Nanobody substitutions against a Parcubacteria plasmid stabilization protein

The starting design was a nanobody (VHH) modelled against a plasmid stabilization protein, or possibly one domain of it, from the Parcubacteria group.

Target: MNKLDKFLYRLDKKTRTVIEKIITLIVLGDFSILDIKKLKGSKNMYRVRVGKIRVIFEQTKNSNKIKDISYRDDNTYS

Starting design: QVQLVESGGGLVQAGGSLRLSCAASGRAADRNIYGWFRQAPGKERDIVAAIRRRDGGAYYADSVKGRFTISRDNAKNTVYLQMNSLKPEDTAVYYCNAGDNLLHLILDDESWGQGTQVTVSS

Backbone model:
């Protein structure tokens, strides 16, 4: 089970269902209703915020790849 | 308290059109994202379309792309769903909702009202 699957399993069922839909939108490149920003200092990395959850993805020519999912906090430097 | 009122449903023949309205008042008028959902008998409520208030960015479920259009009238605080080329499988109770983000839009159980029935006959 990969890191993404482990994170999703820890979410309550209702939240997980919504986050999975958001991930589908990201993979398909549909950002029309997403809170998206490009990550500073990167060529093709982006972050999507959904409440307290943050999804990082890499934009590619064919499809977008989910790179990380975590809880957002004020201390994102590490 | 969120105040959303759906209207515009009815009985229509396949291939016909309907326009649904969702009037937003109070705090609902200032939410970041609005959505139309539908629930057919025996099925879960599913998102149909959503619109971001800031710039009008819109999302559509695959089953309605090219047939339905979501829009918002800022002056009236009203969200519309224009439904064209209706099919029997579009038959459902339609609900609107509003949220500050997509989680709130989909998961806010306290905002769901009676909805408006759409019935598409063959």
């Amino acid at each position: 089970m990969n890191k993404l699957d482990k994170f999703l399993y820890r979410l309550d069922k209702k939240t997980r269902t919504v986050i999975e839909k958001i991930i589908t939108l990201i993979v398909l490149g549909d950002f029309s209703i997403l809170d998206i920003k490009k990550l500073k200092g990167s060529k093709n990395m982006y972050r999507v915020r959904v409440g307290k959850i943050r999804v990082i993805f890499e934009q590619t020519k064919n499809s977008n790849k989910i790179k990380d999912i975590s809880y957002r906090d004020d201390n994102t430097y590490s | 308290q969120v105040q959303l009122v759906e209207s515009g449903g009815g009985l229509v023949q396949a291939g016909g059109s309907l326009r649904l309205s969702c009037a937003a008042s109070g705090r609902a008028a200032d939410r970041n994202i609005y959505g139309w959902f539908r629930q057919a008998p025996g099925k879960e409520r599913d998102i149909v379309a959503a619109i971001r208030r800031r710039d009008g960015g819109a999302y559509y479920a695959d089953s309605v792309k090219g047939r339905f259009t979501i829009s918002r009238d800022n002056a009236k605080n009203t969200v519309y769903l224009q439904m064209n080329s209706l099919k029997p499988e579009d038959t459902a109770v339609y609900y609107c909702n509003a949220g500050d983000n997509l989680l709130h839009l989909i998961l806010d159980d306290e905002s769901w009202g009676q909805g408006t029935q759409v019935t598409v006959s063959s």

Residues are numbered sequentially along each chain. The binder's CDR3 lay against a target helix running through K14, T15, V18 and I22, while CDR1 and CDR2 met the target loop containing S32, I33 and L34. Framework residue I47 rested on target K21. Every structure here, and every gain, loss or lack of change, was computed rather than measured. Each variant was built from and compared with the working design, the best up to that point.

1. I33T/L103Q changed binder I33 in CDR1, which touched the target's own I33, and CDR3's L103, which touched target T15 and V18. The pair was predicted to diminish binding. No reliable pose emerged, perhaps because both substitutions made hydrophobic contacts more polar.

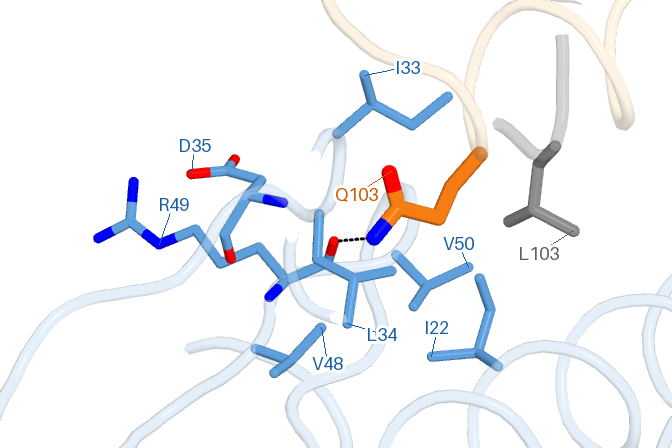
L103Q near target I22, I33 and V50, with the old side chain gray, the new one orange and target residues blue. Only one of the repeated predictions is pictured each time, with dashes for its possible hydrogen bonds; the text follows the consensus of the predictions, so the two can differ.

2. R52K/A58T altered CDR2, where R52 hydrogen-bonded to the backbone of target S32 and L34, and A58's backbone bonded to S32. Predicted binding was essentially unchanged, so the starting design stayed. All these bonds survived, and K52 also touched target I33. Lysine is another long, positive hydrogen-bond donor, and a backbone bond need not depend on the side chain.

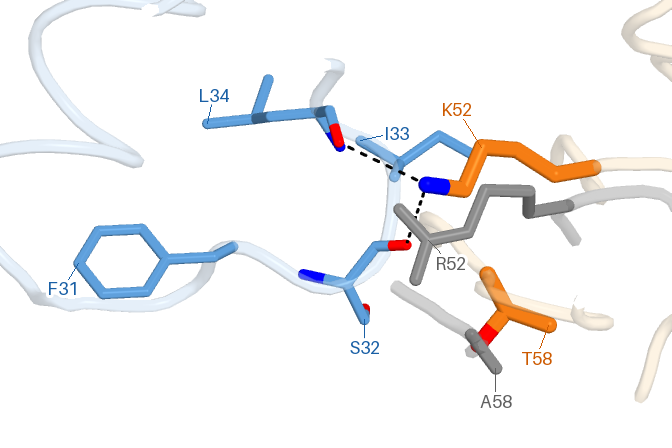
R52K/A58T beside target S32, I33 and L34.

3. A58V/Y59V replaced that alanine and its neighbor Y59, which lay against target L25 and I33. This variant was predicted to diminish binding and could not be placed confidently. Since position 58 had accepted similarly shaped threonine, losing the tyrosine's broad ring was the likelier cause.

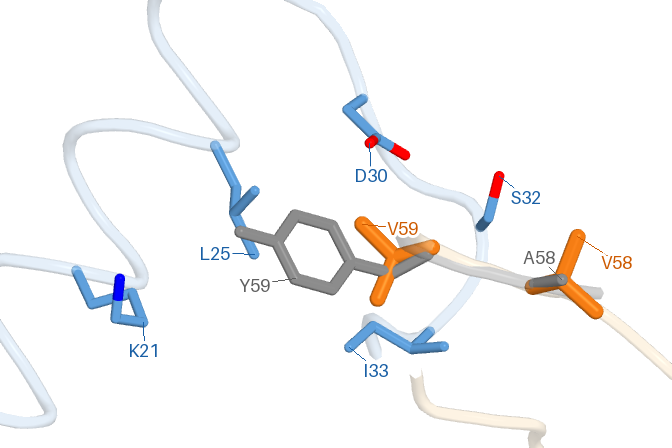
A58V/Y59V overlaid on the earlier pose, near target L25, S32 and I33.

4. A58T/L103F/I106L changed the alanine bonded to target S32, the leucine on target T15 and V18, and CDR3's I106, also on V18. The prediction was diminished binding, with no dependable pose. All three substitutions were chemically modest, and the cause remained unclear.

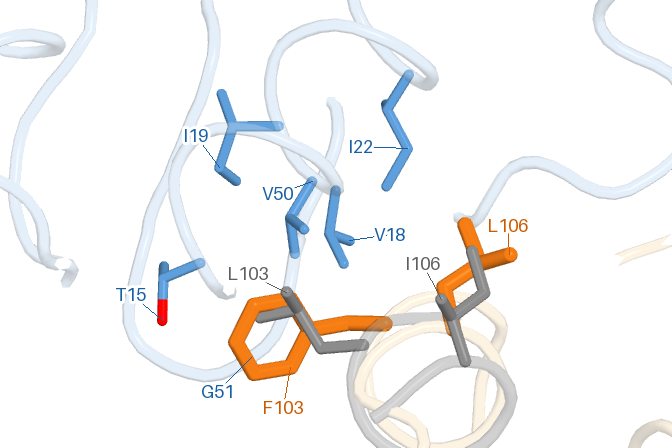
L103F/I106L near target T15, V18, I19 and I22.

5. L102S/I106L altered CDR3's L102, which contacted target I22 and I33, and I106 on target V18. Binding was predicted to diminish. The placement was uncertain, but small, polar serine would plausibly leave the two target isoleucines poorly covered.

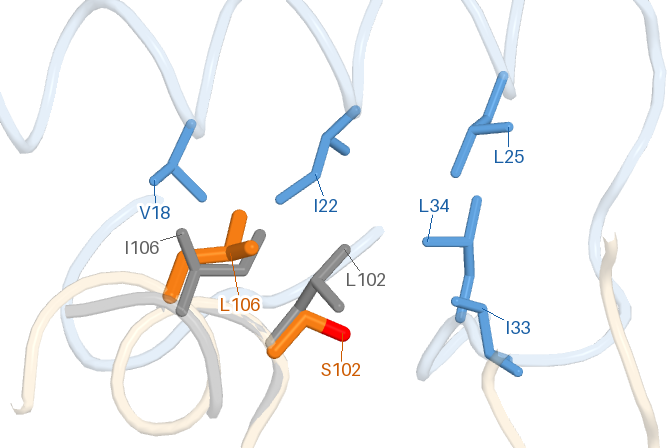
L102S/I106L overlaid on the earlier pose, near target V18, I22 and I33.

6. Y59Q/L102F changed two residues that shared target I33, with Y59 also reaching L25 and L102 reaching I22. Together they were predicted to diminish binding, and no trustworthy pose resulted. Replacing Y59 had now accompanied two losses, suggesting that its ring mattered, though neither variant isolated it.

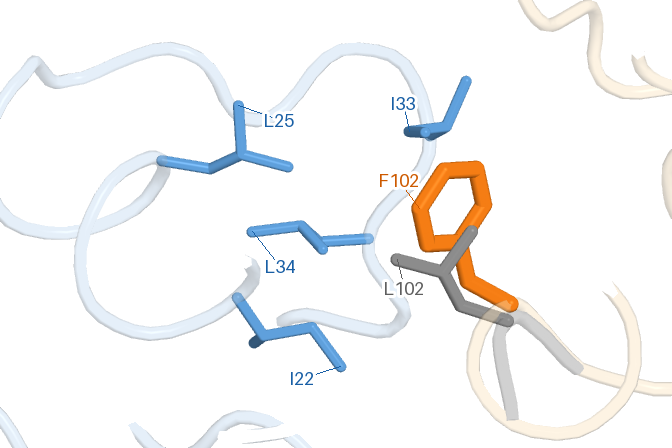
L102F overlaid on the earlier pose, near target I22, L25 and I33.

7. L102W/L103F enlarged both CDR3 leucines, which had covered target I22 and I33, and T15 and V18, respectively. Diminished binding was predicted. Tryptophan may have been too bulky, but without a reliable pose this was only a guess.

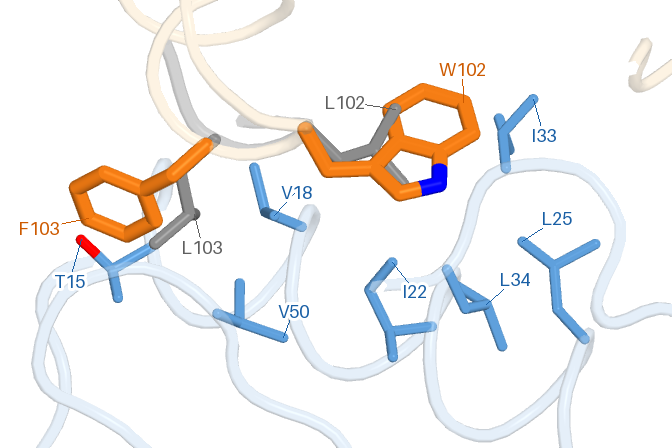
L102W/L103F near target V18, I22, I33 and V50.

8. G57D/L102F changed a CDR2 glycine that grazed target S32 and I33, along with the leucine on target I22 and I33. The combination was predicted to diminish binding, leaving the pose unresolved. Aspartate may have placed an unwelcome negative charge near target D30, though no contacts showed this.

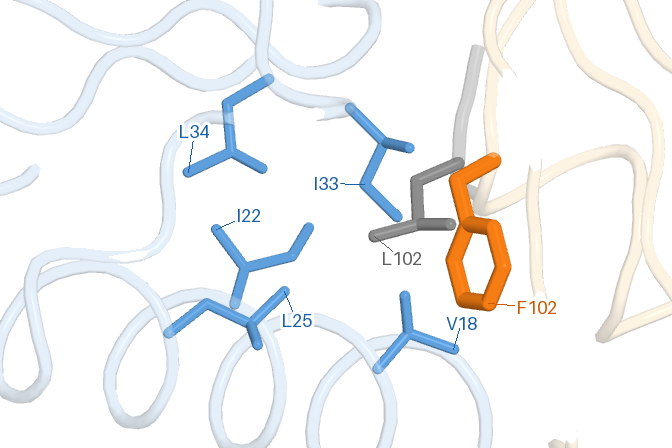
L102F overlaid on the earlier pose, near target V18, I22 and I33.

9. A58T/L102K replaced the alanine bonded to target S32 and the leucine against target I22 and I33. It was predicted to diminish binding and gave no convincing pose. A58T had been tolerated in variant 2, so the likelier problem was lysine's charge against a hydrophobic patch.

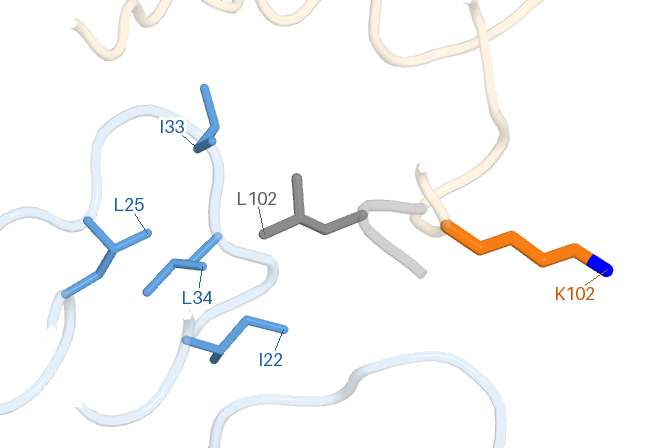
L102K overlaid on the earlier pose, near target I22, L25 and I33.

10. N101D/L102F/L103F changed three consecutive CDR3 residues: N101 only brushed target G51, L102 touched target I22 and I33, and L103 touched T15 and V18. The trio was predicted to boost binding greatly and became the working design. D101 met target V50 and hydrogen-bonded to the G51 backbone, F102 kept the leucine's partners, and F103 contacted target T15, I19, V50 and I53. Binder R52 and R54 gained salt bridges to target D35, and binder H104 settled against G51, while A58 lost its bond to S32. The rings probably covered the hydrophobic surface more fully. Both had appeared in losing variants, however, so the benefit seemed to depend on the combination.

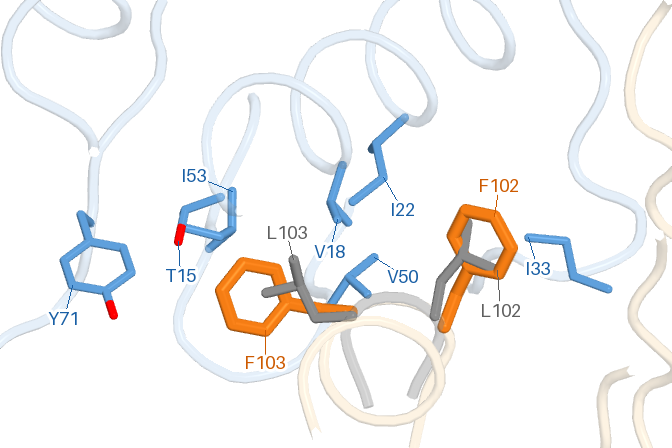
L102F/L103F near target T15, I22, I33, V50 and I53.

11. R52I/L107Y replaced the arginine that engaged target S32 through D35 and a CDR3 leucine lying on target K14, T15 and V18. Binding was predicted to diminish sharply, and no credible pose remained. Isoleucine cannot make arginine's side-chain hydrogen bonds or salt bridge, and tyrosine may also have crowded the helix.

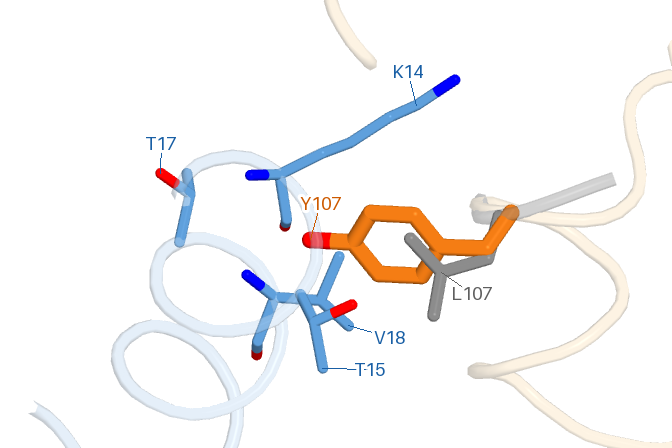
L107Y overlaid on the earlier pose, near target K14, T15 and V18.

12. D100E/I106L changed CDR3's D100, which had no stable target contact, and I106, which touched target V18. This pair was predicted to boost binding and was carried forward into the working design. E100 still had no lasting partner and L106 still touched V18, but binder F103 now reached V18 too, and binder L107's backbone hydrogen-bonded to target K14. Both salt bridges to target D35 disappeared, as did D101's bond to G51. CDR3 may have settled better against the helix, although the contacts did not reveal which substitution helped.

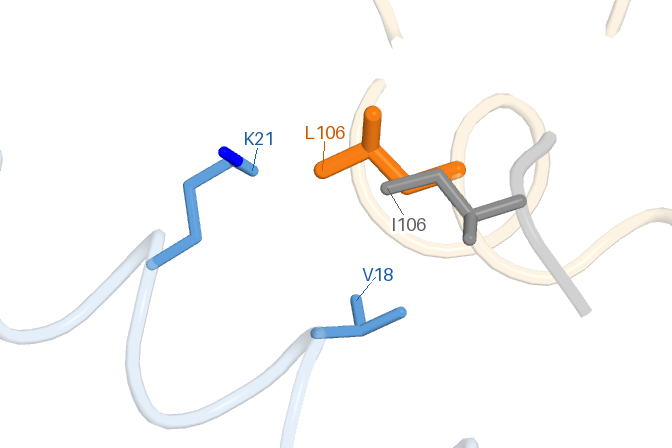
I106L beside target V18 and K21.

13. I33V/R52K changed the CDR1 isoleucine on target I33 and the arginine that touched the same residue and bonded to the backbone of target S32 and L34. The predicted effect on binding was negligible, and the working design stood. V33 made only a glancing contact, while K52 kept all of arginine's, again suggesting that either positive residue could serve.

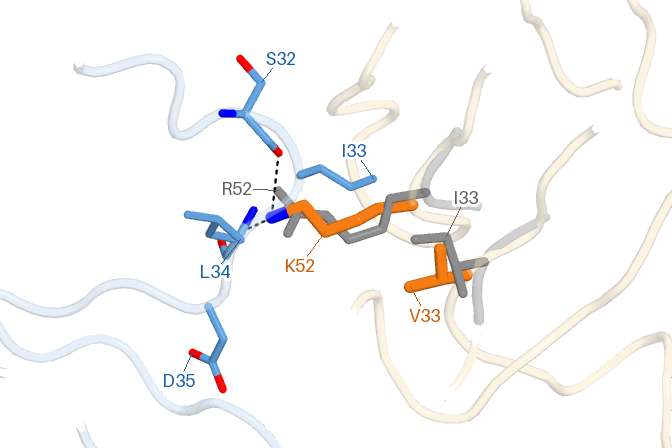
I33V/R52K beside target S32, I33, L34 and D35.

14. R52Q/F103M/D108H replaced that arginine, the phenylalanine spanning target T15, V18, I19, I22, V50 and G51, and a CDR3 aspartate that skimmed target K14. These substitutions were predicted to diminish binding. Q52 kept the bond to target S32 but lost the one to L34, and M103 gave up T15, V18 and G51 while gaining I53. H108 remained peripheral, and binder D101 regained its bond to G51. The lost loop bond and narrower hydrophobic coverage could each have contributed.

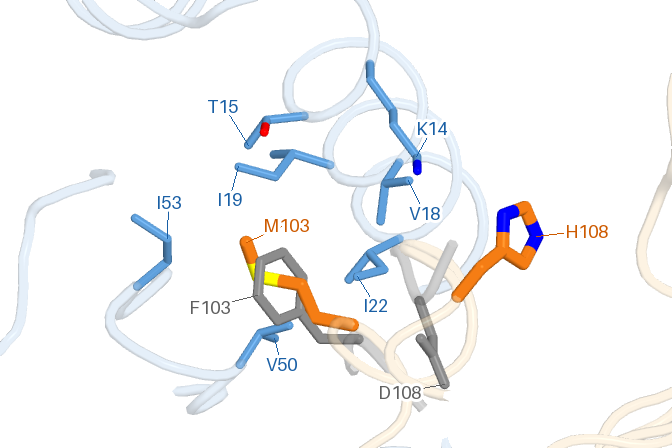
F103M/D108H near target K14, I19, I22, V50 and I53.

15. A58M/D109V changed an alanine now only grazing target S32 and I33, and the CDR3 aspartate salt-bridged to target K14. Binding was predicted to stay about the same, so neither was kept. M58 restored the backbone bond to S32, while V109 had no persistent contact. Either the salt bridge contributed little or the two changes offset each other.

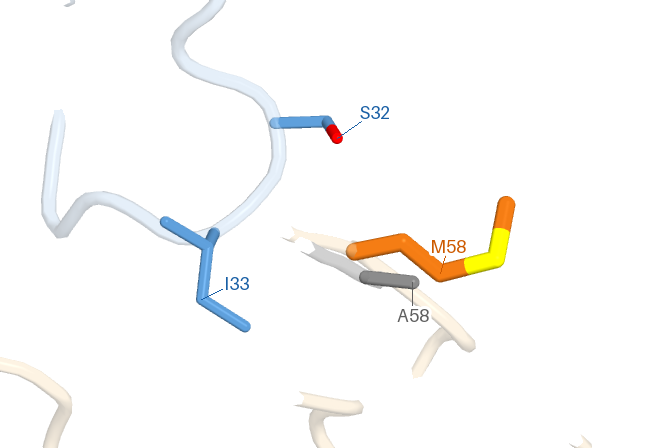
A58M beside target S32 and I33.

16. I33F/R52A/H104M altered the binder's isoleucine on target I33, its arginine bonded to target S32 and L34, and a CDR3 histidine just touching target G51. The variant was predicted to diminish binding severely and had no reliable pose. As in variant 11, a large loss accompanied removal of the side-chain donor at binder position 52, though the other substitutions may have shared responsibility.

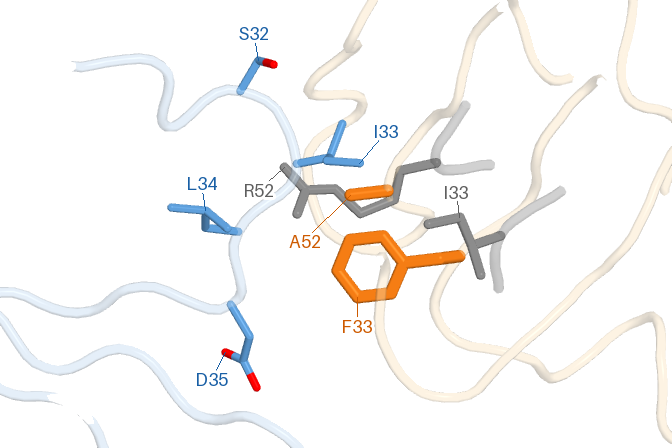
I33F/R52A near target S32, I33, L34 and D35.

17. G57R/F103Y/D108E changed the glycine skimming target S32 and I33, the phenylalanine bridging the target helix and V50, and the aspartate near target K14. No appreciable change in binding was predicted, and the working design was retained. R57 rested on target S32, Y103 kept all of phenylalanine's partners except T15, and E108 stayed marginal. Binder F102 traded target I22 for L34, and R52 lost its bond to S32. Keeping a ring at 103 probably preserved most of the packing.

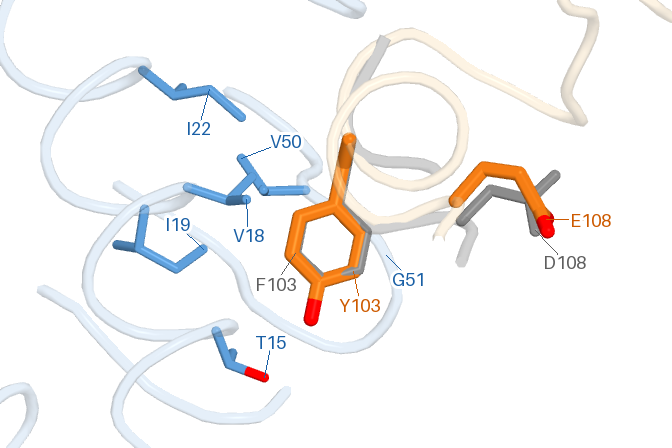
F103Y/D108E with target T15, V18, I19, I22 and V50.

The best design overall was variant 12, carrying D100E/N101D/L102F/L103F/I106L. It was predicted to bind far better than the start, with moderate confidence in its modelled interface.

Final design: QVQLVESGGGLVQAGGSLRLSCAASGRAADRNIYGWFRQAPGKERDIVAAIRRRDGGAYYADSVKGRFTISRDNAKNTVYLQMNSLKPEDTAVYYCNAGEDFFHLLLDDESWGQGTQVTVSS

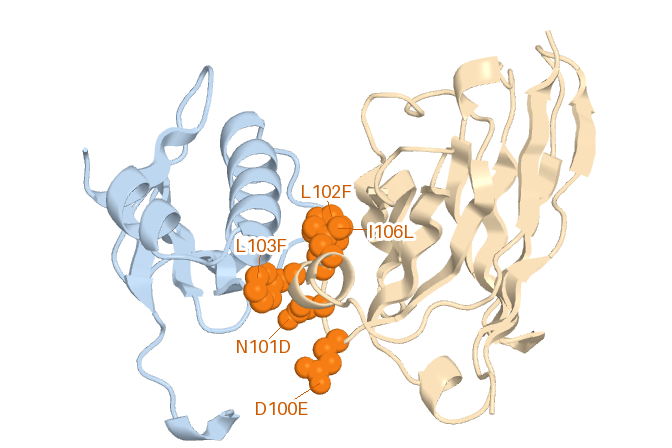
The final complex, with the target pale blue, the binder pale orange and side chains that differ from the start as orange spheres.

The predictions favored broad hydrophobic coverage of the target's helix and nearby loop. Binder F102 covered target I22, L25 and I33, while F103 spanned the helix and V50, a role tyrosine also appeared to fill. These rings helped as a set with D101. Binder L106 and L107 supplied aliphatic contacts to target V18, and binder Y59 and I33 supported the patch around target I33. Binder position 52 favored arginine or lysine, able to donate hydrogen bonds to the target loop's backbone, whereas positions 58, 108 and 109 seemed more forgiving. The predictions argued against nonpolar residues at 52, losing the ring at 59, and serine, lysine or tryptophan at 102, with the caution that each was tried only alongside other substitutions.